# A nanobody against a HicA family toxin, swap by swap

The target was a type II toxin-antitoxin system HicA family toxin from Nostocaceae.

Target sequence: MPQKIRELKAILQKAGFNYRPAKGSHTFWTHPLILDEPVTIAGKDGDDAPKYLEKQIKKVLNRLEELQKQSSKNDEDEA

Starting nanobody, numbered sequentially along the chain: QVQLQESGGGLVQAGGSLRLSCAASGNIDSIGSVGWYRQAPGKEREFVAAILSGGRTYYADSVKGRFTISRDNAKNTVYLQMNSLKPEDTAVYYCASDASYYWGQGTQVTVSS

The two are predicted to dock like this:
């Protein structure tokens, strides 16, 4: 089932990403452990997410999970 | 406009030390949160260490106890002190910042046995 844009944003925010608004509906998402792979999200919160965005977010979340296993623990996952 | 420049790489024998610098150029108040990443030939880029604007640090398990990241806010520079270097630390090291959204060109670190 395709996810909505708002659901992807909520997943990133729960995972500890920060974001900046951009013009239009764009937002720019970064996490302090993966500053080399920012995610740009376009589209309305109620839209279905495009497949490339779902794949990108899955990749960065997997990378984040691996980094958290290899790095100091913090409380971001408990919220 | 803010740009990042890595420096301090070189050739060193195993057990040696290097200090890398990630310097921001341009008119900025802060370099922001900075992360170091490295990429060896044929491998994906991997996380090395990060320092947040508030000073909190993170290290990959492979470098804990050997590498130390620090910041000098007056110079808008972040340093990576690399001690007890091993041949597997050989890579091009890159820094990234949430203030600039750009990569530096990287600095080569080569550790010979």
């Amino acid at each position: 089932m395709p996810q909505k844009i708002r659901e992807l944003k909520a997943i990133l925010q729960k995972a500890g990403f920060n974001y900046r608004p951009a013009k239009g509906s764009h937002t720019f998402w970064t996490h302090p452990l993966i500053l080399d792979e920012p995610v740009t999200i376009a589209g309305k919160d109620g839209d279905d997410a495009p497949k490339y965005l779902e794949k990108q977010i899955k990749k960065v979340l997997n990378r984040l999970e691996e980094l958290q296993k290899q790095s100091s623990k913090n409380d971001e996952d408990e919220a | 406009q803010v740009q990042l420049q890595e420096s301090g790489g070189g050739l060193v024998q195993a057990g040696g030390s290097l200090r890398l610098s990630c310097a921001a150029s341009g008119n900025i108040d802060s370099i922001g949160s900075v992360g170091w990443y490295r990429q060896a030939p044929g491998k994906e880029r991997e996380f090395v260490a990060a320092i947040l604007s508030g000073g909190r640090t993170y290290y990959a398990d492979s470098v804990k106890g050997r590498f130390t990241i620090s910041r000098d806010n007056a110079k808008n520079t972040v340093y990576l002190q690399m001690n007890s270097l091993k041949p597997e630390d050989t890579a091009v090291y890159y820094c990234a910042s949430d203030a600039s959204y750009y990569w530096g060109q990287g600095t080569q670190v080569t550790v010979s046995s």

All structures and binding effects described here were predicted by computation, not measured.

## 1. Variant R56→I/S100→R

These swaps fell in the nanobody's CDR2 and CDR3 loops. The starting design could not be placed reliably on the target, so neither old residue had identifiable contacts.

The prediction: probably a better binder. It became the parent sequence. I56 rested against target K73 and R100 against target F28. Isoleucine can pack along a lysine without repelling it, and arginine suits an aromatic ring, so either swap may have helped.

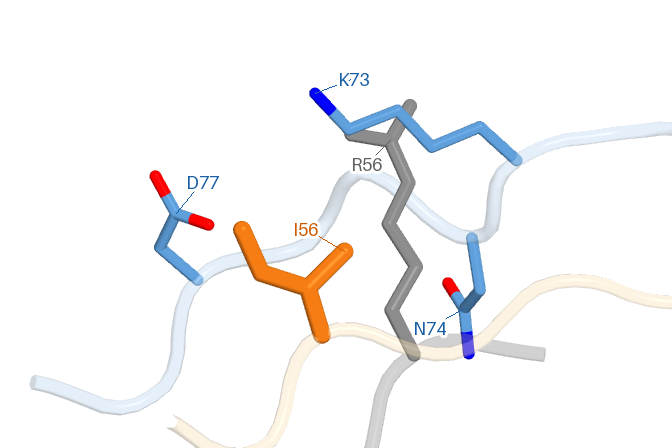
R56→I near target K73, N74 and D77, with the old side chain gray, the new one orange and target residues blue. These views use one predicted model apiece and draw its polar contacts as dashes; the text counts only contacts that most of the models share.

## 2. Variant Y58→P/Y59→F

In CDR2, Y58 lay against target P32, L33 and K73, while Y59 shared a backbone hydrogen bond with target S72.

With both swaps applied, predicted binding was greatly reduced, and the parent sequence stayed. No dependable pose remained. Proline is the likelier culprit, since it removes a well-packed ring and constrains the backbone, whereas phenylalanine removes only a hydroxyl.

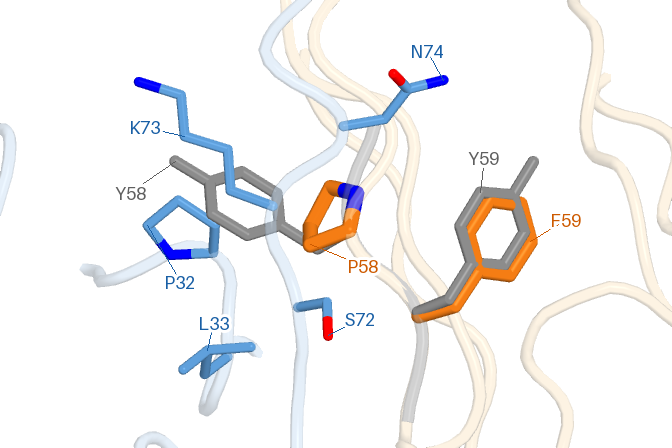
Y58→P/Y59→F laid onto the earlier pose, with target P32, L33, S72, K73 and N74.

## 3. Variant L52→I/T57→I/R100→N

CDR2 residue L52 touched target P32, and T57 hydrogen-bonded to target N74 through both backbone and side chain. R100 lay on target F28.

Judged against the parent sequence, the modelled hold was looser, and the variant was dropped. Its position on the target became uncertain, leaving no contacts to show which swap mattered.

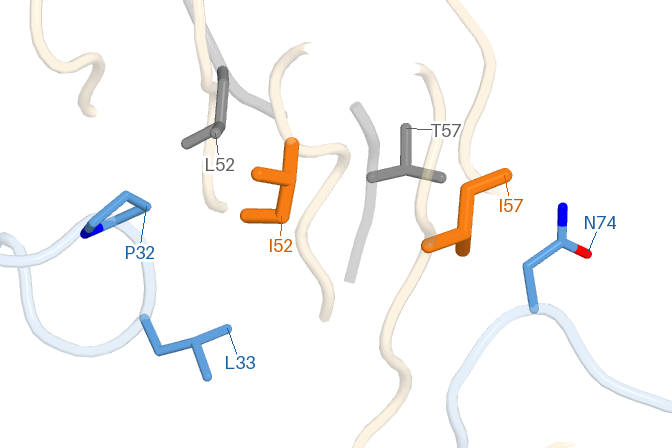
T57→I and L52→I with target P32, L33 and N74.

## 4. Variant T57→V/Y59→V/R100→Q

Binder T57 and Y59 paired with the backbone of target N74 and S72, respectively, and R100 covered target F28.

This was probably a neutral change, by prediction, and it was not kept. Both valines preserved the backbone bonds, though the threonine's extra bond disappeared and Q100 only grazed target R20. Valine favors extended strands, which may have kept the pairing intact.

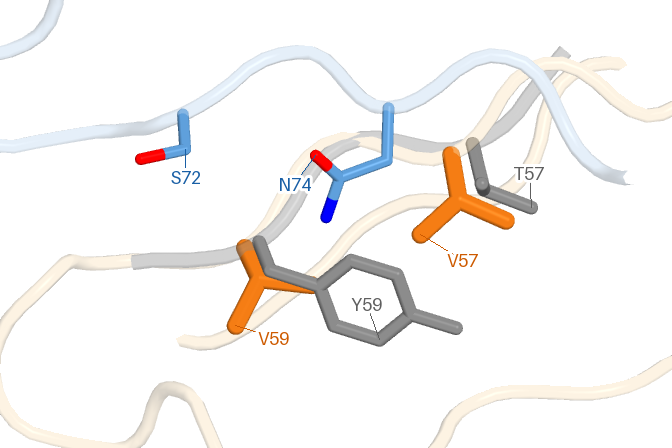
T57→V and Y59→V with target S72 and N74.

## 5. Variant A99→R

In CDR3, A99 only brushed target R20.

With A99→R applied, predicted binding was enhanced, and this became the parent sequence. R99 packed against R20, while binder T57 lost a hydrogen bond to target N74. Two positive charges would normally repel, but arginines can stack, and neighboring binder D98 may have offset the charge.

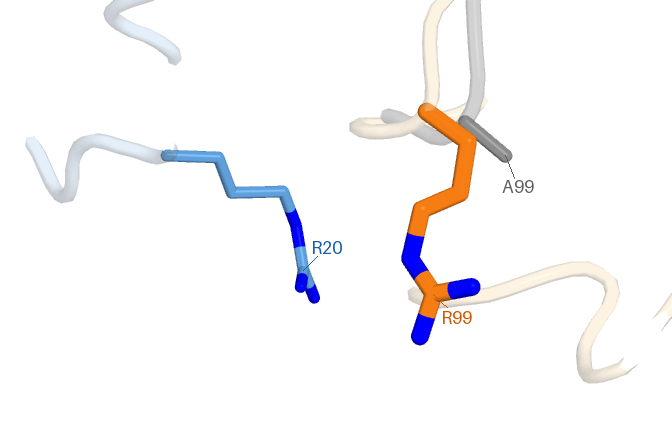
A99→R beside target R20.

## 6. Variant D98→G

CDR3 residue D98 formed a salt bridge with target R20 and leaned on target T30.

The computed hold was far looser than that of the parent sequence, which was retained. The variant had no reliable pose. This lone swap showed that the aspartate mattered, probably as the charge partner for R20, although glycine may also have loosened the loop.

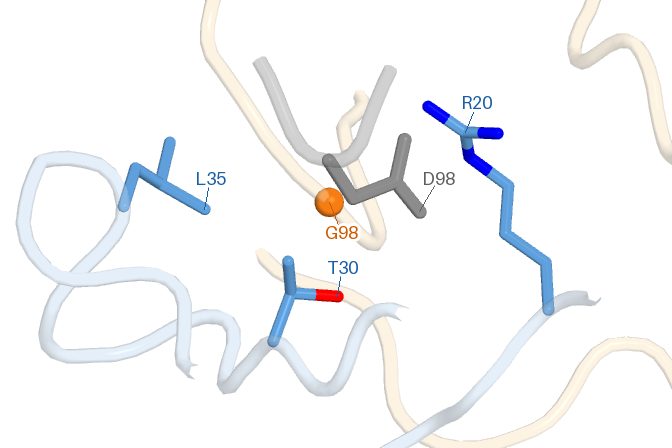
D98→G with target R20, T30 and L35.

## 7. Variant R99→Y

Binder R99 was packed against the like-charged target R20.

The forecast was a probably worse binder, so arginine stayed. Y99 made a backbone hydrogen bond to R20, and contacts shifted widely. Binder Y37 bonded to target P32, and binder Y101 reached target F28 and P38. Binder F47, A96 and R100 lost their packing on target L67, D36 and F28, respectively. Removing the repulsion apparently did not make up for this rearrangement.

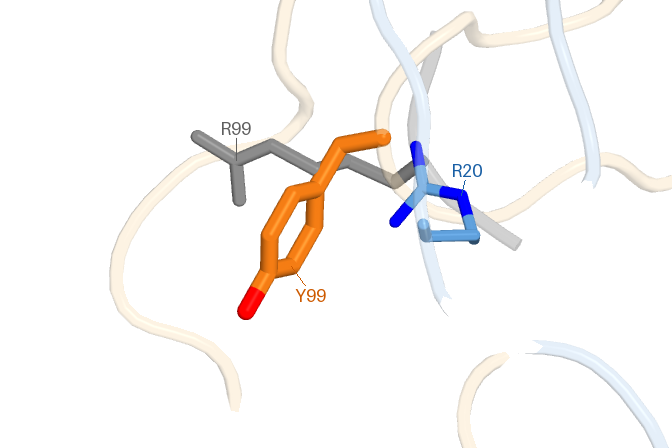
R99→Y near target R20, with the old binder laid onto the new pose.

## 8. Variant S33→D/T57→Y/Y59→W

In CDR1, S33 skimmed target L35. Binder T57 and Y59 were hydrogen-bonded to the backbone of target N74 and S72.

With these three swaps, binding was expected to strengthen, and all entered the parent sequence. The backbone pairing survived, Y57 packed on N74, and W59 spread across S72, K73 and N74. D33 still hardly met L35, and framework residues Y37 and F47 lost packing on target L33 and S71. The larger rings plausibly helped by covering the paired strand, though no swap was isolated.

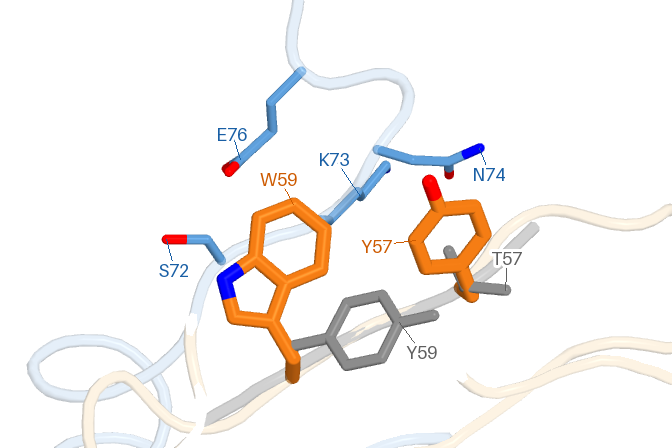
Y59→W and T57→Y with target S72, K73, N74 and E76.

## 9. Variant G54→Y/Y101→W

Neither G54 in CDR2 nor Y101 in CDR3 touched the target consistently.

Relative to the parent sequence, the predicted grip was looser, and the pair was discarded. Neither new ring found a lasting contact. Binder K64 reached target S72, but binder D98 lost its salt bridge to target R20, suggesting an indirect cost.

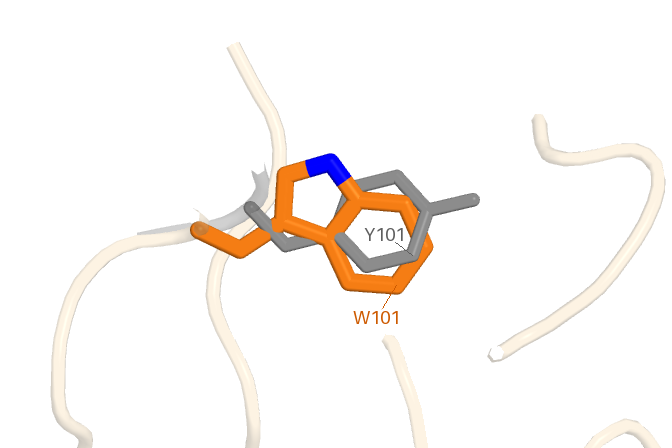
Y101→W, with no target residue close enough to draw.

## 10. Variant S97→G

CDR3 residue S97 made only glancing contact with target L35.

The prediction: probably a much worse binder. Serine stayed. G97 still grazed L35, and binder F47 and D61 gained packing on target S71, so the contacts did not explain the drop. Glycine may have made the loop carrying D98 too flexible.

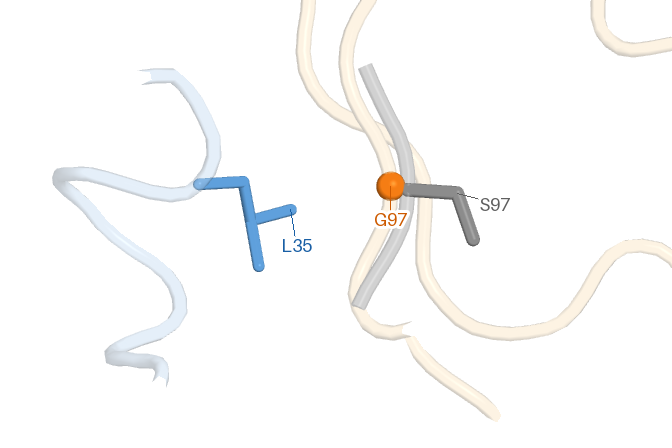
S97→G beside target L35.

## 11. Variant D33→E/D98→H

Binder D33 lay at the edge of target L35, while D98 paired with target R20 and touched target T30.

With both swaps in place, modelled binding fell sharply, and neither was kept. No trustworthy pose emerged. Histidine cannot supply the negative charge that R20 attracts, which would fit the result for D98→G, though E33 may have contributed.

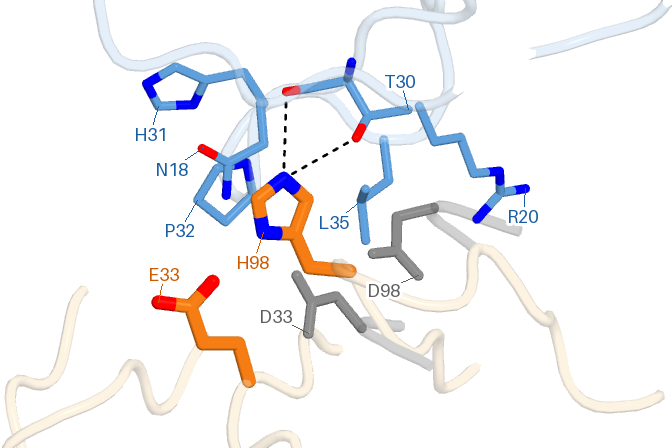
D98→H and D33→E with target R20, T30, P32 and L35.

## 12. Variant G54→Y

Binder G54, which had no stable target contact, was swapped alone.

The predicted hold was neither firmer nor looser, and the parent sequence stood. Y54 also stayed clear of the target. The tyrosine by itself therefore did not account for variant 9.

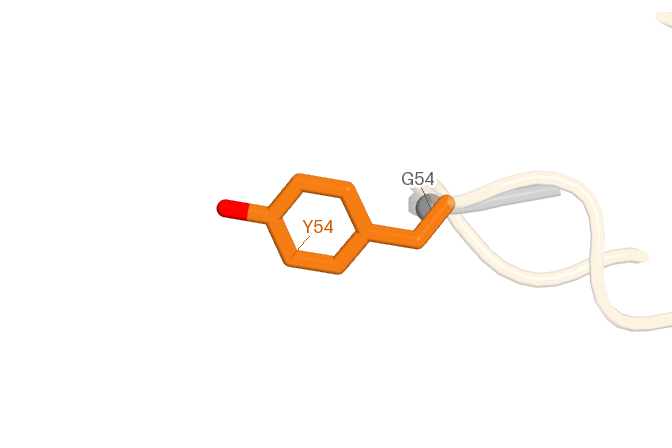
G54→Y, with no target residue near enough to show.

## 13. Variant S30→N/L52→T/Y101→W

Of these binder residues, L52 rested on target P32, while S30 in CDR1 and Y101 made no persistent contact.

The computed verdict was a probably neutral change, and it was not adopted. T52 still packed on P32, and N30 and W101 found no partner. A smaller, more polar side chain apparently sufficed at position 52.

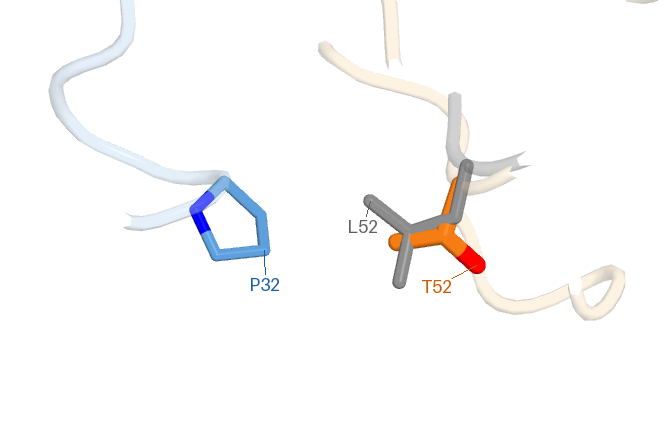
L52→T against target P32.

## 14. Variant Y57→T/R99→W

Binder Y57 packed on target N74 and bonded to it through the backbone. R99 lay against target R20.

With this pair applied, predicted binding was greatly reduced, so the parent sequence remained. T57 still hydrogen-bonded to N74 but lacked the ring's packing. W99 had no steady partner, and binder R100 lost contact with target A22. Weakening two separate patches probably added up.

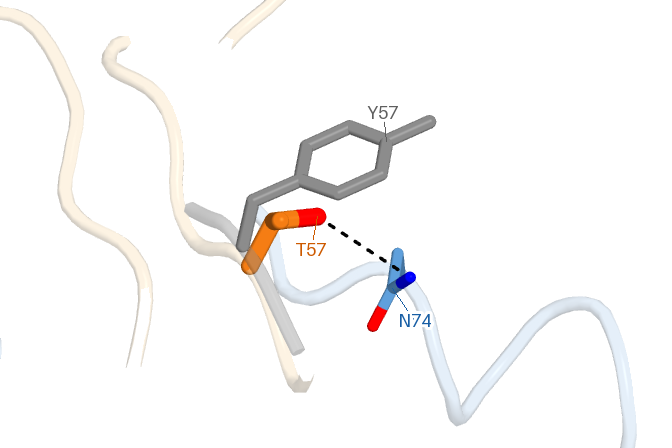
Y57→T beside target N74.

## 15. Variant G55→A/I56→V/Y57→S

Along CDR2, G55 brushed target N74, I56 packed on target K73, and Y57 covered N74.

Against the parent sequence, the expected hold was looser, and the swaps were dropped. A55 grazed target N74 and E76, and V56 still met K73. S57 kept the backbone pairing but lost the packing and another hydrogen bond. As in variant 14, losing the ring was a plausible, though not isolated, cause.

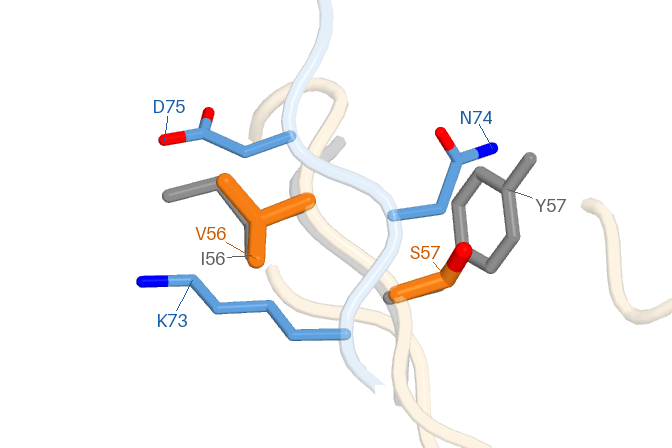
Y57→S and I56→V with target K73, N74 and D75.

## 16. Variant L52→T/Y101→W

Binder L52 sat on target P32, and Y101 had no regular partner.

The prediction pointed to a probably neutral change, leaving the parent sequence in place. T52 maintained the P32 contact and W101 added none. This matched variant 13, suggesting that S30→N had mattered little there.

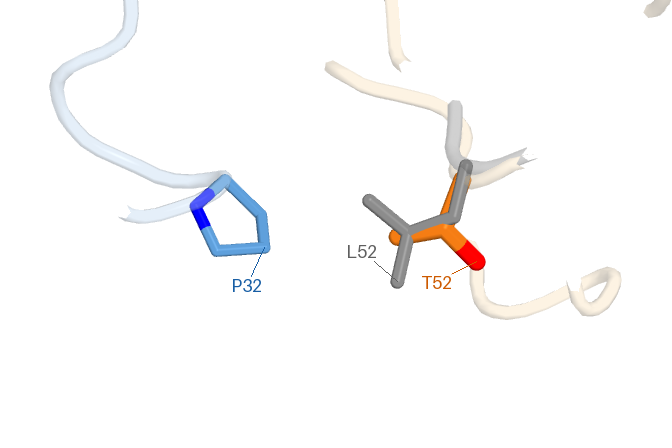
L52→T next to target P32.

## 17. Variant S97→V/R99→N

In CDR3, S97 lightly touched target L35 and R99 packed on target R20.

With both replaced, computed binding was much weaker, and the variant was set aside. It could not be placed with confidence. Either swap could have been responsible, since earlier departures from S97 and R99 had also fared badly.

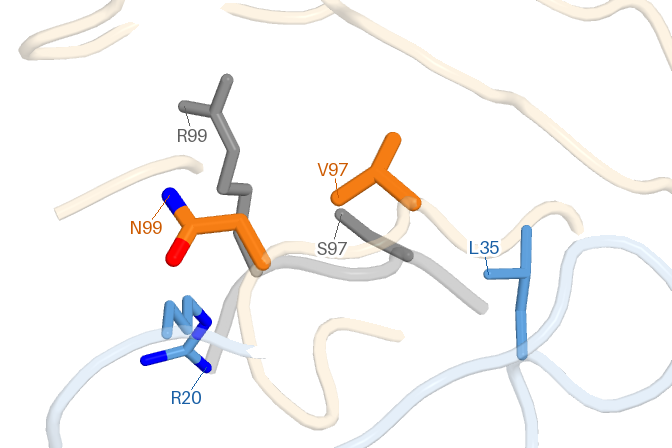
R99→N and S97→V with target R20 and L35.

## 18. Variant L52→T/G54→Y

Binder L52 packed on target P32, while nearby G54 had no lasting contact.

Judged against the parent sequence, the predicted hold was firmer, and both swaps were kept. T52 stayed on P32, and Y54 now just reached target N18. So light a contact hardly explains the gain. Each swap had appeared in neutral variants, so they may have worked together to adjust the loop.

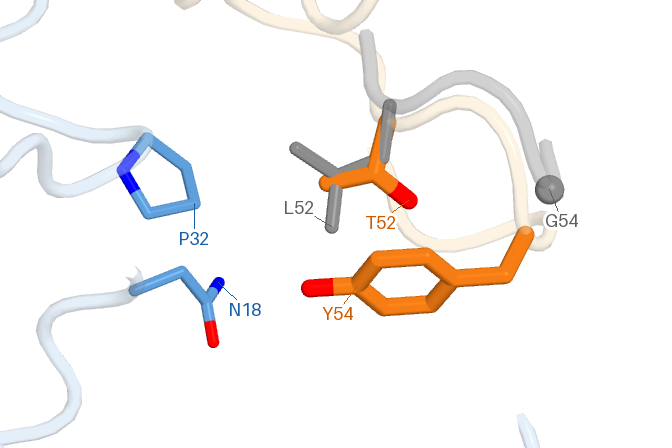
L52→T/G54→Y with target N18 and P32.

## The resulting design

Variant 18 was the best overall, with a confidently modelled interface and far better predicted binding than the start. It carried S33→D/L52→T/G54→Y/R56→I/T57→Y/Y59→W/A99→R/S100→R.

Final sequence: QVQLQESGGGLVQAGGSLRLSCAASGNIDSIGDVGWYRQAPGKEREFVAAITSYGIYYWADSVKGRFTISRDNAKNTVYLQMNSLKPEDTAVYYCASDRRYYWGQGTQVTVSS

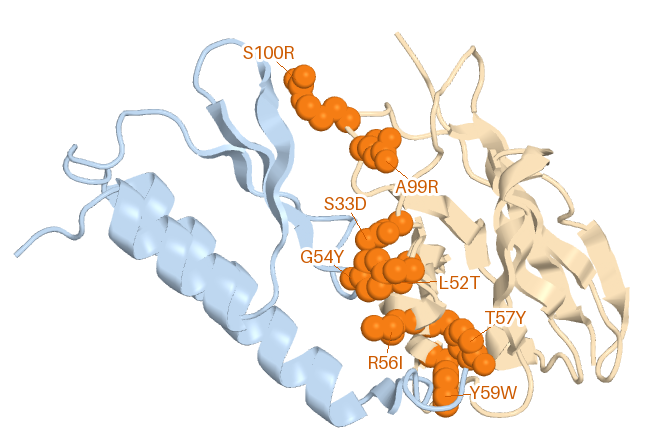
The final complex, with the target pale blue, the binder pale orange and side chains that differ from the start as orange spheres.

## What this target wants from a binder

The predictions favored a binder strand paired with the target's Q70–N74 stretch, through the backbones of Y57, W59 and D61. Large aromatic side chains at 57 and 59 suited it, alongside I56 against target K73 and Y58 across target P32, L33 and K73. Threonine was enough for position 52 to pack on P32, and did best together with Y54.

In CDR3, they favored serine at 97, aspartate at 98 to pair with target R20, arginine at 99 to pack against R20, and arginine at 100 over target A22 and F28.

The framework also contributed, though it was never varied. Binder Y37 bonded to the backbone of target L33 and L35, R45 formed a salt bridge with target D36, F47 packed on target L33 and L67, and W103 touched D36.

The predictions argued most directly against glycine at 97 or 98 and tyrosine at 99. With less certainty, because the swaps came in groups, they also disfavored proline at 58, histidine at 98, other replacements at 97 and 99, and shrinking Y57.